# Interface swaps in an antibody Fv modelled against RsfS

Target, the ribosomal silencing factor RsfS: MKGKNDLELEKEVSSIVNIIEDKKGQDIKVYDMRGRSPFFDYSILCTGSSSRNIEAIASDIKKSLTNIRNVEGLEECNWVLIDGGDIIVSVFSKDAREYYQLDAFYSGVNGNQTEEEID

Starting antibody Fv: VH: QVQLVQSGAEVKKPGASVKVSCKASGYTFTSYAMNWVRQATGQGLEWMGWMNLKKGTTGYAQKFQGRVTMTRNTSISTAYMELSSLRSEDTAVYYCARAPWPRPQPGDYAMDVWGQGTTVTVSS VL: QSVLTQPPSVSAAPGQKVTISCSGSSSNIGQNGVYWYQQLPGTAPKLLIYSTNKRPSGIPDRFSGSKSGTSATLGITGLQTGDEADYYCGTVANSGIIYTVFGGGTKLTVL

Predicted complex (target, then binder):
Amino acid sequence: MKGKNDLELEKEVSSIVNIIEDKKGQDIKVYDMRGRSPFFDYSILCTGSSSRNIEAIASDIKKSLTNIRNVEGLEECNWVLIDGGDIIVSVFSKDAREYYQLDAFYSGVNGNQTEEEID
Amino acid sequence: QVQLVQSGAEVKKPGASVKVSCKASGYTFTSYAMNWVRQATGQGLEWMGWMNLKKGTTGYAQKFQGRVTMTRNTSISTAYMELSSLRSEDTAVYYCARAPWPRPQPGDYAMDVWGQGTTVTVSS
Amino acid sequence: QSVLTQPPSVSAAPGQKVTISCSGSSSNIGQNGVYWYQQLPGTAPKLLIYSTNKRPSGIPDRFSGSKSGTSATLGITGLQTGDEADYYCGTVANSGIIYTVFGGGTKLTVL
Repeated sequence: MKGKNDLELEKEVSSIVNIIEDKKGQDIKVYDMRGRSPFFDYSILCTGSSSRNIEAIASDIKKSLTNIRNVEGLEECNWVLIDGGDIIVSVFSKDAREYYQLDAFYSGVNGNQTEEEID
Repeated sequence: QVQLVQSGAEVKKPGASVKVSCKASGYTFTSYAMNWVRQATGQGLEWMGWMNLKKGTTGYAQKFQGRVTMTRNTSISTAYMELSSLRSEDTAVYYCARAPWPRPQPGDYAMDVWGQGTTVTVSS
Repeated sequence: QSVLTQPPSVSAAPGQKVTISCSGSSSNIGQNGVYWYQQLPGTAPKLLIYSTNKRPSGIPDRFSGSKSGTSATLGITGLQTGDEADYYCGTVANSGIIYTVFGGGTKLTVL
């Protein structure tokens, strides 16, 4: 089974997902990057329906995380990045999520790599 | 000022090991990842791996898996890279380089501060 | 080991403009920011460009970066003799771990 730190992280991830759901965030994806990223263990992506919804989701996540290192993107509300150290949360507009393609990046070898190998 | 200072040059025989140190100053050591990159004479840059300095976890390039060990001592803000079973082709300059937290752009893991390099010569 | 392809050398006279290309794939440059490093003879690499087109503090605006699709470009205007160096592009990819890839390097000669 997981160690003590893993259990605490998974509980924190679940709490963040619940916050996003309660604020009607959409397309929630949890990427487990433990042992795969030099900085964080989990990357959580979601989509907000409006700038106000993005800001509301981000505000509640900020209150839940105790070890915030940085928050970026609140001015534009296209991509709000909340750096909780071990857990990174990205709250996107729909257009920004499609533009930056973090879902493809975090999916790794199963992403869209095959189509681009022909270039 | 932000600075990475590496240990001095090493001369080793094939089959030996080398351990290079990298002492950080002027910033919060555990807020950055540490990378190790090497460069053989007249060759390009070759990434060896990263370390999460807070957790002590590592990700190694496949080429070095099984031969490289990266460690750190957070109380003295020092990272270490040990390469074992040395061969003549391991003769290179070895750099430590920190990577700041990624910016909003995906995959922005640029190495913004580099150590001065440590020359390791492997010869019989 | 060059996952990213760069021309081996370029040259131009002082005052001129030069560009250095970096060609990769959808899984690296296509998805991720591109970095550029300058390595003066006998020195460690120095970060010139991060996030494709951004300069760290202290890097003059005659250095610029861009990308289109799976190719990136470093531009240097107002070329000076002190710009003579090796230039490396870099980015990341993910194949189970996040890892860094570099181009093979481009030697810039200022004539």

The site centred on a target loop, Arg36 to Phe39, and on Phe105 in a helix. The heavy chain covered Pro38 and Phe39 and reached Trp79, Asp41 and Asp86, while the light chain met Arg36 and Phe105. All structures and outcomes came from computation, and none was measured by experiment.

Binder residues are marked heavy or light, and unmarked residues belong to the target. Numbering is sequential along each chain. Each candidate was compared with the best design up to that point, called the working design.

## Heavy-chain loops around Pro38 and Phe39

According to the prediction, heavy Trp101Phe with heavy Asp108His made the binder about as good at holding the target, and the working design stayed unchanged. The smaller ring at heavy 101, in CDR-H3, still lay against Phe39 and exchanged Asp83 for Ile88. Neither residue at heavy 108 made a lasting contact.

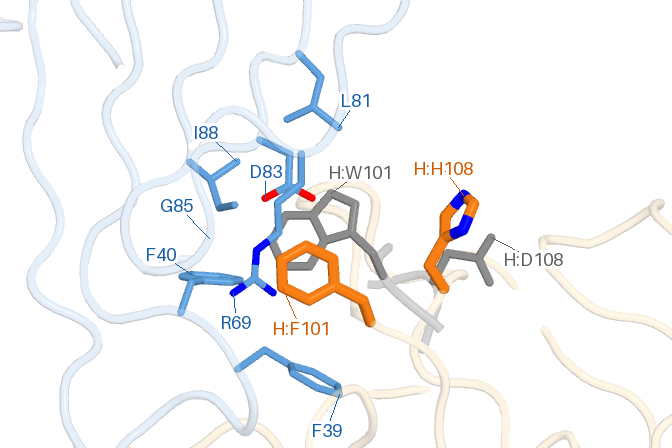
Heavy Trp101Phe and Asp108His near Phe39, Asp83 and Ile88, with old side chains gray, new ones orange and target residues blue. In every panel, a dashed line is a polar contact in that particular model; some don't hold up in repeat predictions, and the text doesn't count them.

Introducing heavy Asn52Leu and heavy Gln105Trp was predicted to lower binding sharply, and both were dropped. Heavy Asn52, in CDR-H2, had hydrogen-bonded to the Pro38 backbone, which a leucine side chain cannot do. Heavy Gln105 had only grazed Trp79 and Tyr100. The candidate could not be placed reliably on the target, so the cause remained uncertain.

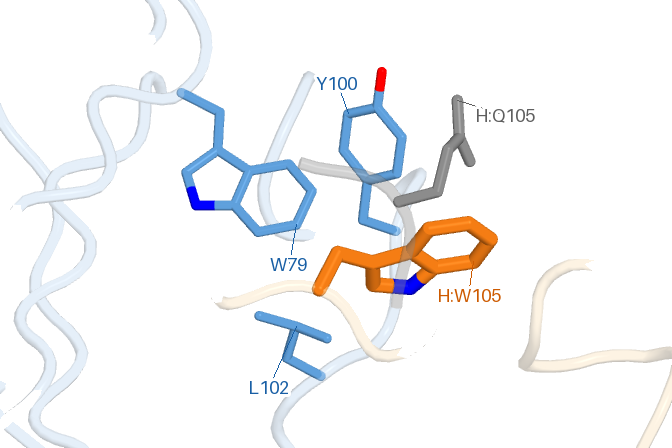
Heavy Gln105Trp laid onto the earlier design's pose, beside Trp79, Tyr100 and Leu102.

## Light-chain loops around Phe105

According to the structural model, light Asn94Leu increased binding, and it entered the working design. This CDR-L3 position gave up a hydrogen bond to the Phe105 backbone and settled among Met33, Phe105 and Tyr106. These largely nonpolar neighbours probably suited leucine better than an amide.

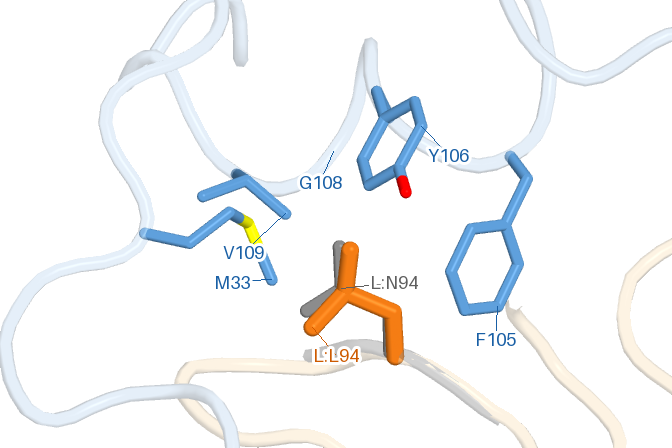
Light Asn94Leu with Met33, Phe105 and Tyr106.

The candidate with light Gln31Tyr and light Ile98Trp was modelled to engage the target more strongly than the working design did, and both swaps were carried forward. In CDR-L1, light Tyr31 extended a contact with Ala104 to Gln101 and Phe105. Light Trp98 kept the backbone hydrogen bond with Arg36 but traded Met33 and Phe105 for Phe40. The pose also shifted, pairing heavy Arg103 with Glu72 and bonding the heavy Tyr60 backbone to Gln113. Neither swap could be credited alone.

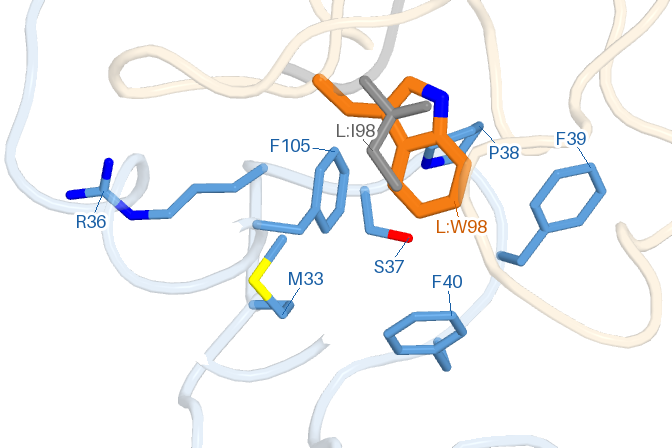
Light Ile98Trp with Met33, Arg36, Pro38, Phe40 and Phe105.

## CDR-H3 along the target strands

The heavy Arg103Pro candidate's predicted affinity decreased, and it was set aside. The arginine had touched Asn70 and formed a salt bridge with Glu72, whereas proline only brushed Leu81. Heavy Pro102 and heavy Pro104 also lost Phe39 and Trp79, respectively, suggesting that in this setting the swap cost loop fit as well as a charge pair.

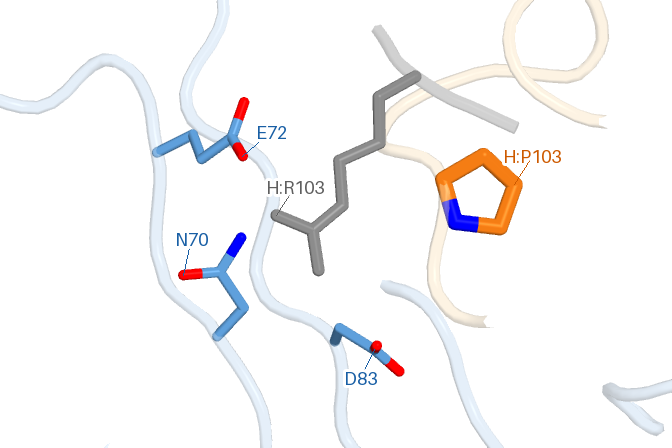
Heavy Arg103Pro with Asn70, Glu72 and Asp83.

According to the prediction, heavy Gln105Arg with heavy Tyr109Leu made the binder worse at holding the target, so neither was kept. Heavy Arg105 still met Trp79, but heavy Leu109 reached only Phe39, where tyrosine had also covered Pro38. Reduced coverage of that loop was a plausible cause, although the swaps were not separated and contacts elsewhere also disappeared.

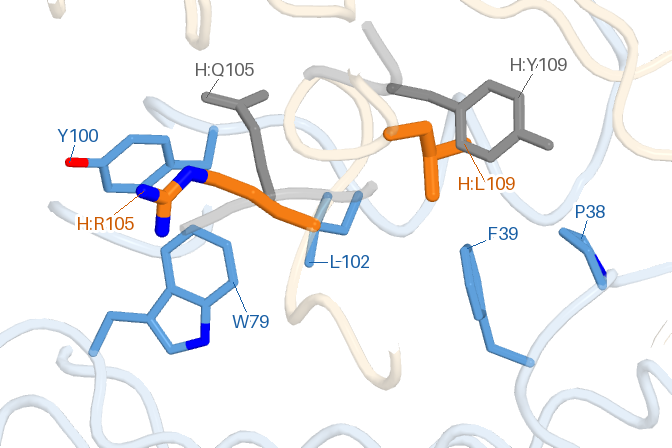
Heavy Gln105Arg and Tyr109Leu with Pro38, Phe39 and Trp79.

## Polar edges of the site

Introducing light Tyr99Leu lowered computed binding, and the tyrosine stayed. It had rested against Gln113 and Glu117 and hydrogen-bonded to the latter. Leucine, shorter and without a hydroxyl, held no steady contact, which probably explained the loss.

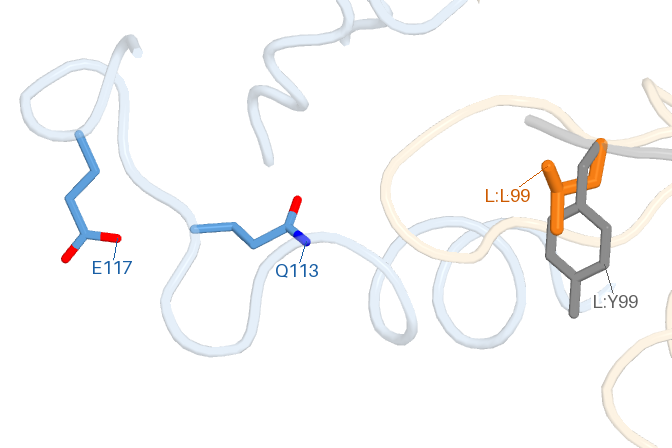
Light Tyr99Leu with Gln113 and Glu117.

According to the structural model, heavy Lys55Asn with light Tyr99Thr decreased binding, and the pair was discarded. Neutral heavy Asn55 lost the salt bridges to Asp41 and Asp86, while light Thr99 lost Gln113 and Glu117. In the shifted pose, heavy Lys54 paired with Asp86 but also approached the like-charged Arg69. Since replacing light Tyr99 had already been costly, the share due to heavy 55 was unclear.

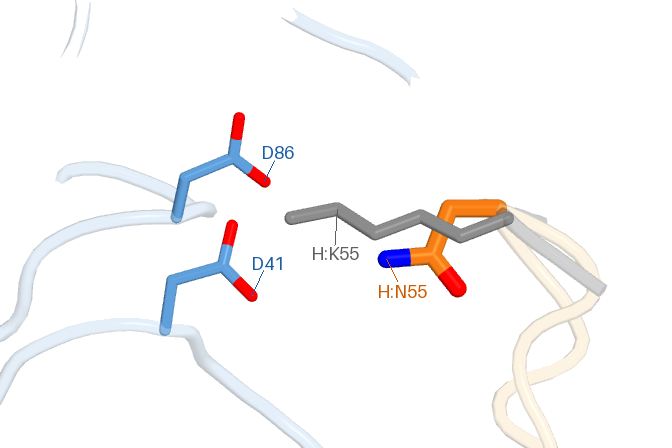
Heavy Lys55Asn with Asp41 and Asp86.

## Both chains around the central target loop

The candidate with heavy Gly107Asn and light Trp98Ile was predicted to engage the target more strongly than the working design did, and replaced it. Restoring light Ile98 recovered Met33 and Phe105 while preserving the backbone bond with Arg36. Heavy Asn107 had no stable partner in this model, but heavy Trp101 gained a hydrogen bond to Asp83. Better isoleucine fit, an indirect effect on CDR-H3, or both could have contributed.

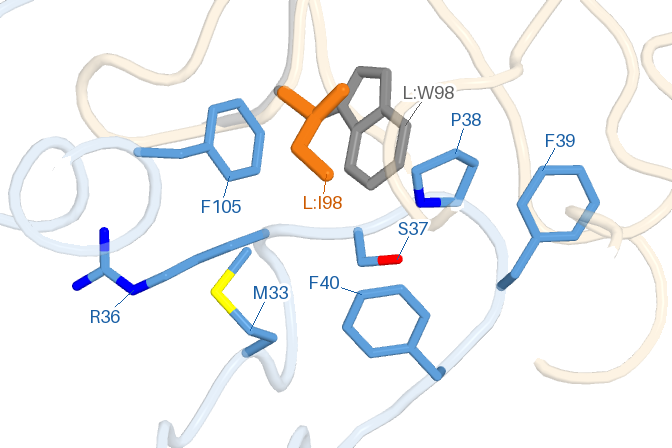
Light Trp98Ile with Met33, Arg36, Pro38, Phe40 and Phe105.

The heavy Lys54Arg candidate's predicted affinity was roughly maintained, and the lysine remained. Both residues formed a salt bridge with Asp86, so either positive side chain appeared adequate at this CDR-H2 position.

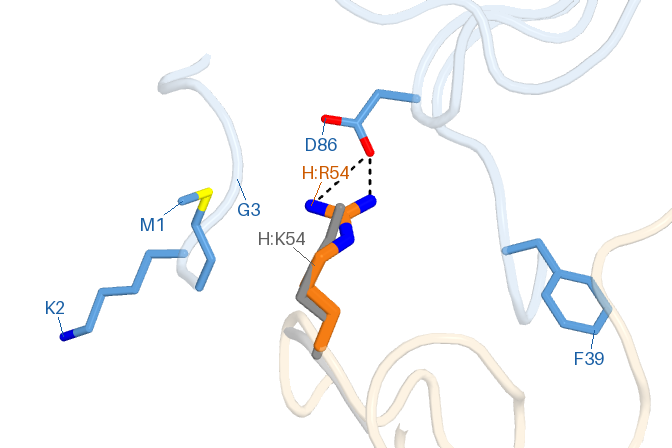
Heavy Lys54Arg with Phe39 and Asp86.

According to the prediction, heavy Ala99Leu with heavy Arg103Pro made the binder better at holding the target, and both joined the working design. Heavy Leu99 covered Pro38 as well as Phe39. Heavy Pro103 only skimmed Trp79 and Leu81, giving up a salt bridge, now with Asp83, but also removing a positive charge from beside Arg69. Heavy Pro106 gained Phe92 and Tyr100.

Because the proline swap alone had been unfavourable earlier, the leucine may have supplied the gain. However, the arginine's surroundings had changed, and relief of charge repulsion could also have helped.

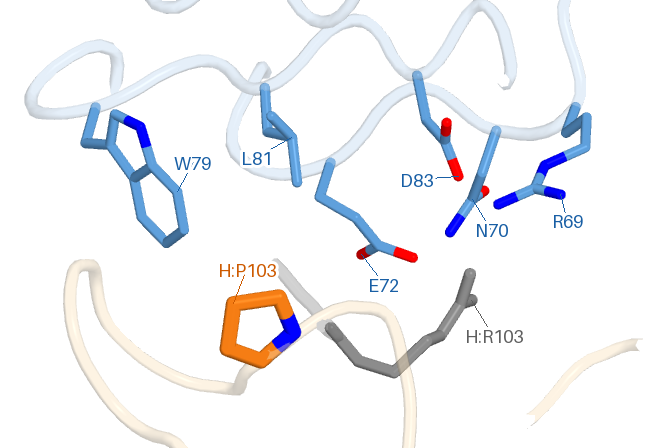
Heavy Arg103Pro with Arg69, Trp79, Leu81 and Asp83.

Introducing heavy Tyr32Val left predicted binding essentially intact, and the swap was not adopted. Both side chains made only glancing contact with Phe39, consistent with a peripheral role for this CDR-H1 position.

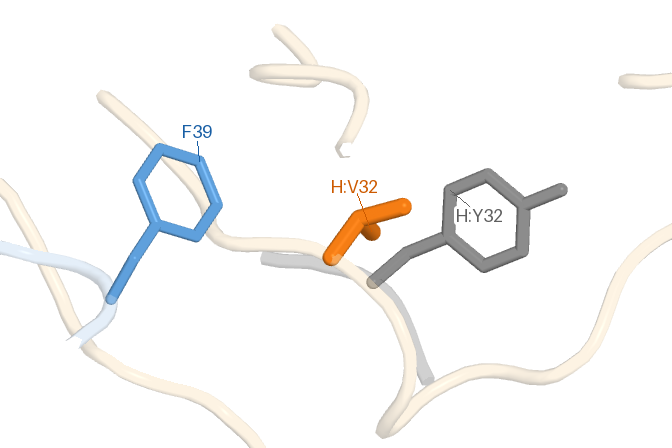
Heavy Tyr32Val with Phe39.

## CDR-H3 and CDR-L3 across strands and helices

According to the structural model, heavy Trp101Tyr with heavy Pro106Tyr decreased binding, and neither was retained. Heavy Tyr101 preserved the Phe39 contact and the Asp83 hydrogen bond but lost Phe40 and Ile88. Heavy Tyr106 met those residues and Leu81, leaving the Trp79, Phe92, Tyr100 and Leu102 cluster where proline had sat. As a smaller ring at heavy 101 had been tolerated earlier, leaving this cluster seemed the likelier cause, though it was not isolated.

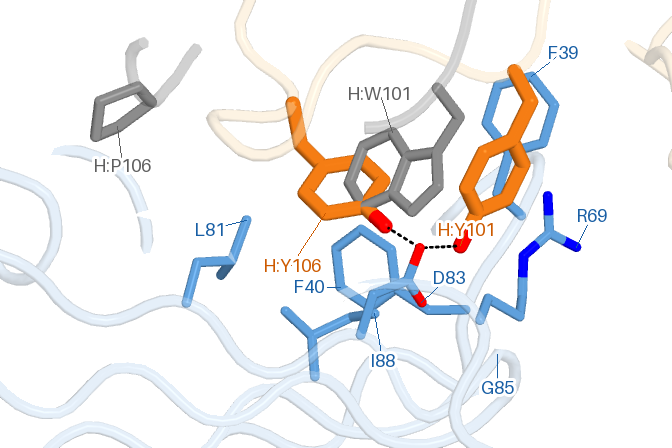
Heavy Trp101Tyr and Pro106Tyr with Phe39, Phe40, Leu81, Asp83 and Ile88.

The candidate with heavy Asn107Gly and light Ser95Arg was modelled to engage the target far less strongly than the working design did, and was rejected. Heavy Asn107 had by now settled against Leu102 and Phe105, and glycine lost both. Light Arg95 reached Asn112, whereas serine had lightly touched Gly108 and Gln113. Heavy Asn52 also lost its packing against Pro38. A looser CDR-H3 or a poorly accommodated arginine might have disturbed the wider interface.

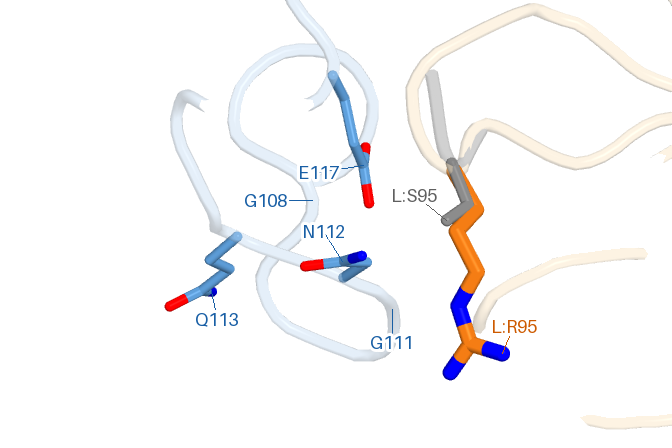
Light Ser95Arg with Gly108, Asn112 and Gln113.

## The whole interface

The best design overall had this sequence: VH: QVQLVQSGAEVKKPGASVKVSCKASGYTFTSYAMNWVRQATGQGLEWMGWMNLKKGTTGYAQKFQGRVTMTRNTSISTAYMELSSLRSEDTAVYYCARLPWPPPQPNDYAMDVWGQGTTVTVSS VL: QSVLTQPPSVSAAPGQKVTISCSGSSSNIGYNGVYWYQQLPGTAPKLLIYSTNKRPSGIPDRFSGSKSGTSATLGITGLQTGDEADYYCGTVALSGIIYTVFGGGTKLTVL

It carried heavy Ala99Leu, Arg103Pro and Gly107Asn, together with light Gln31Tyr and Asn94Leu. Its predicted binding was far better than that of the start, and its interface was modelled with confidence.

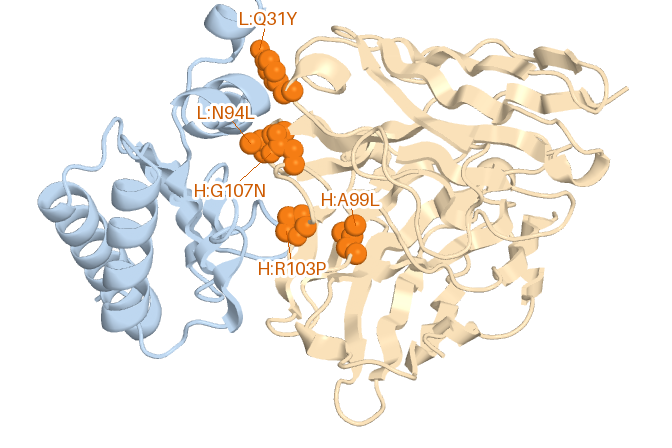
The final complex, with the target pale blue, the binder pale orange and side chains that differ from the start as orange spheres.

The predictions favoured broad, mostly nonpolar coverage of Pro38, Phe39 and Phe105. Leucine at light 94 had the clearest support, having improved the design on its own. Aromatic light Tyr31 and branched light Ile98 joined it around Phe105, while heavy Trp50, Leu99, Trp101 and Tyr109 covered the central loop. Compact heavy Pro106 fitted the Trp79 cluster, and heavy Asn107 lay against Leu102 and Phe105. Support for these other positions came from paired swaps or contacts alone.

The favoured polar features were backbone hydrogen bonds to Arg36, an amide at heavy 52 for the Pro38 backbone, positive charge at heavy 55 facing Asp41 and Asp86, and tyrosine at light 99. The predictions argued against shrinking that tyrosine and, less directly, against leucine at heavy 52 or 109, a bulky ring at heavy 106, and glycine at heavy 107 combined with arginine at light 95. Proline at heavy 103 depended on context and was favoured only in the design that also had heavy Leu99.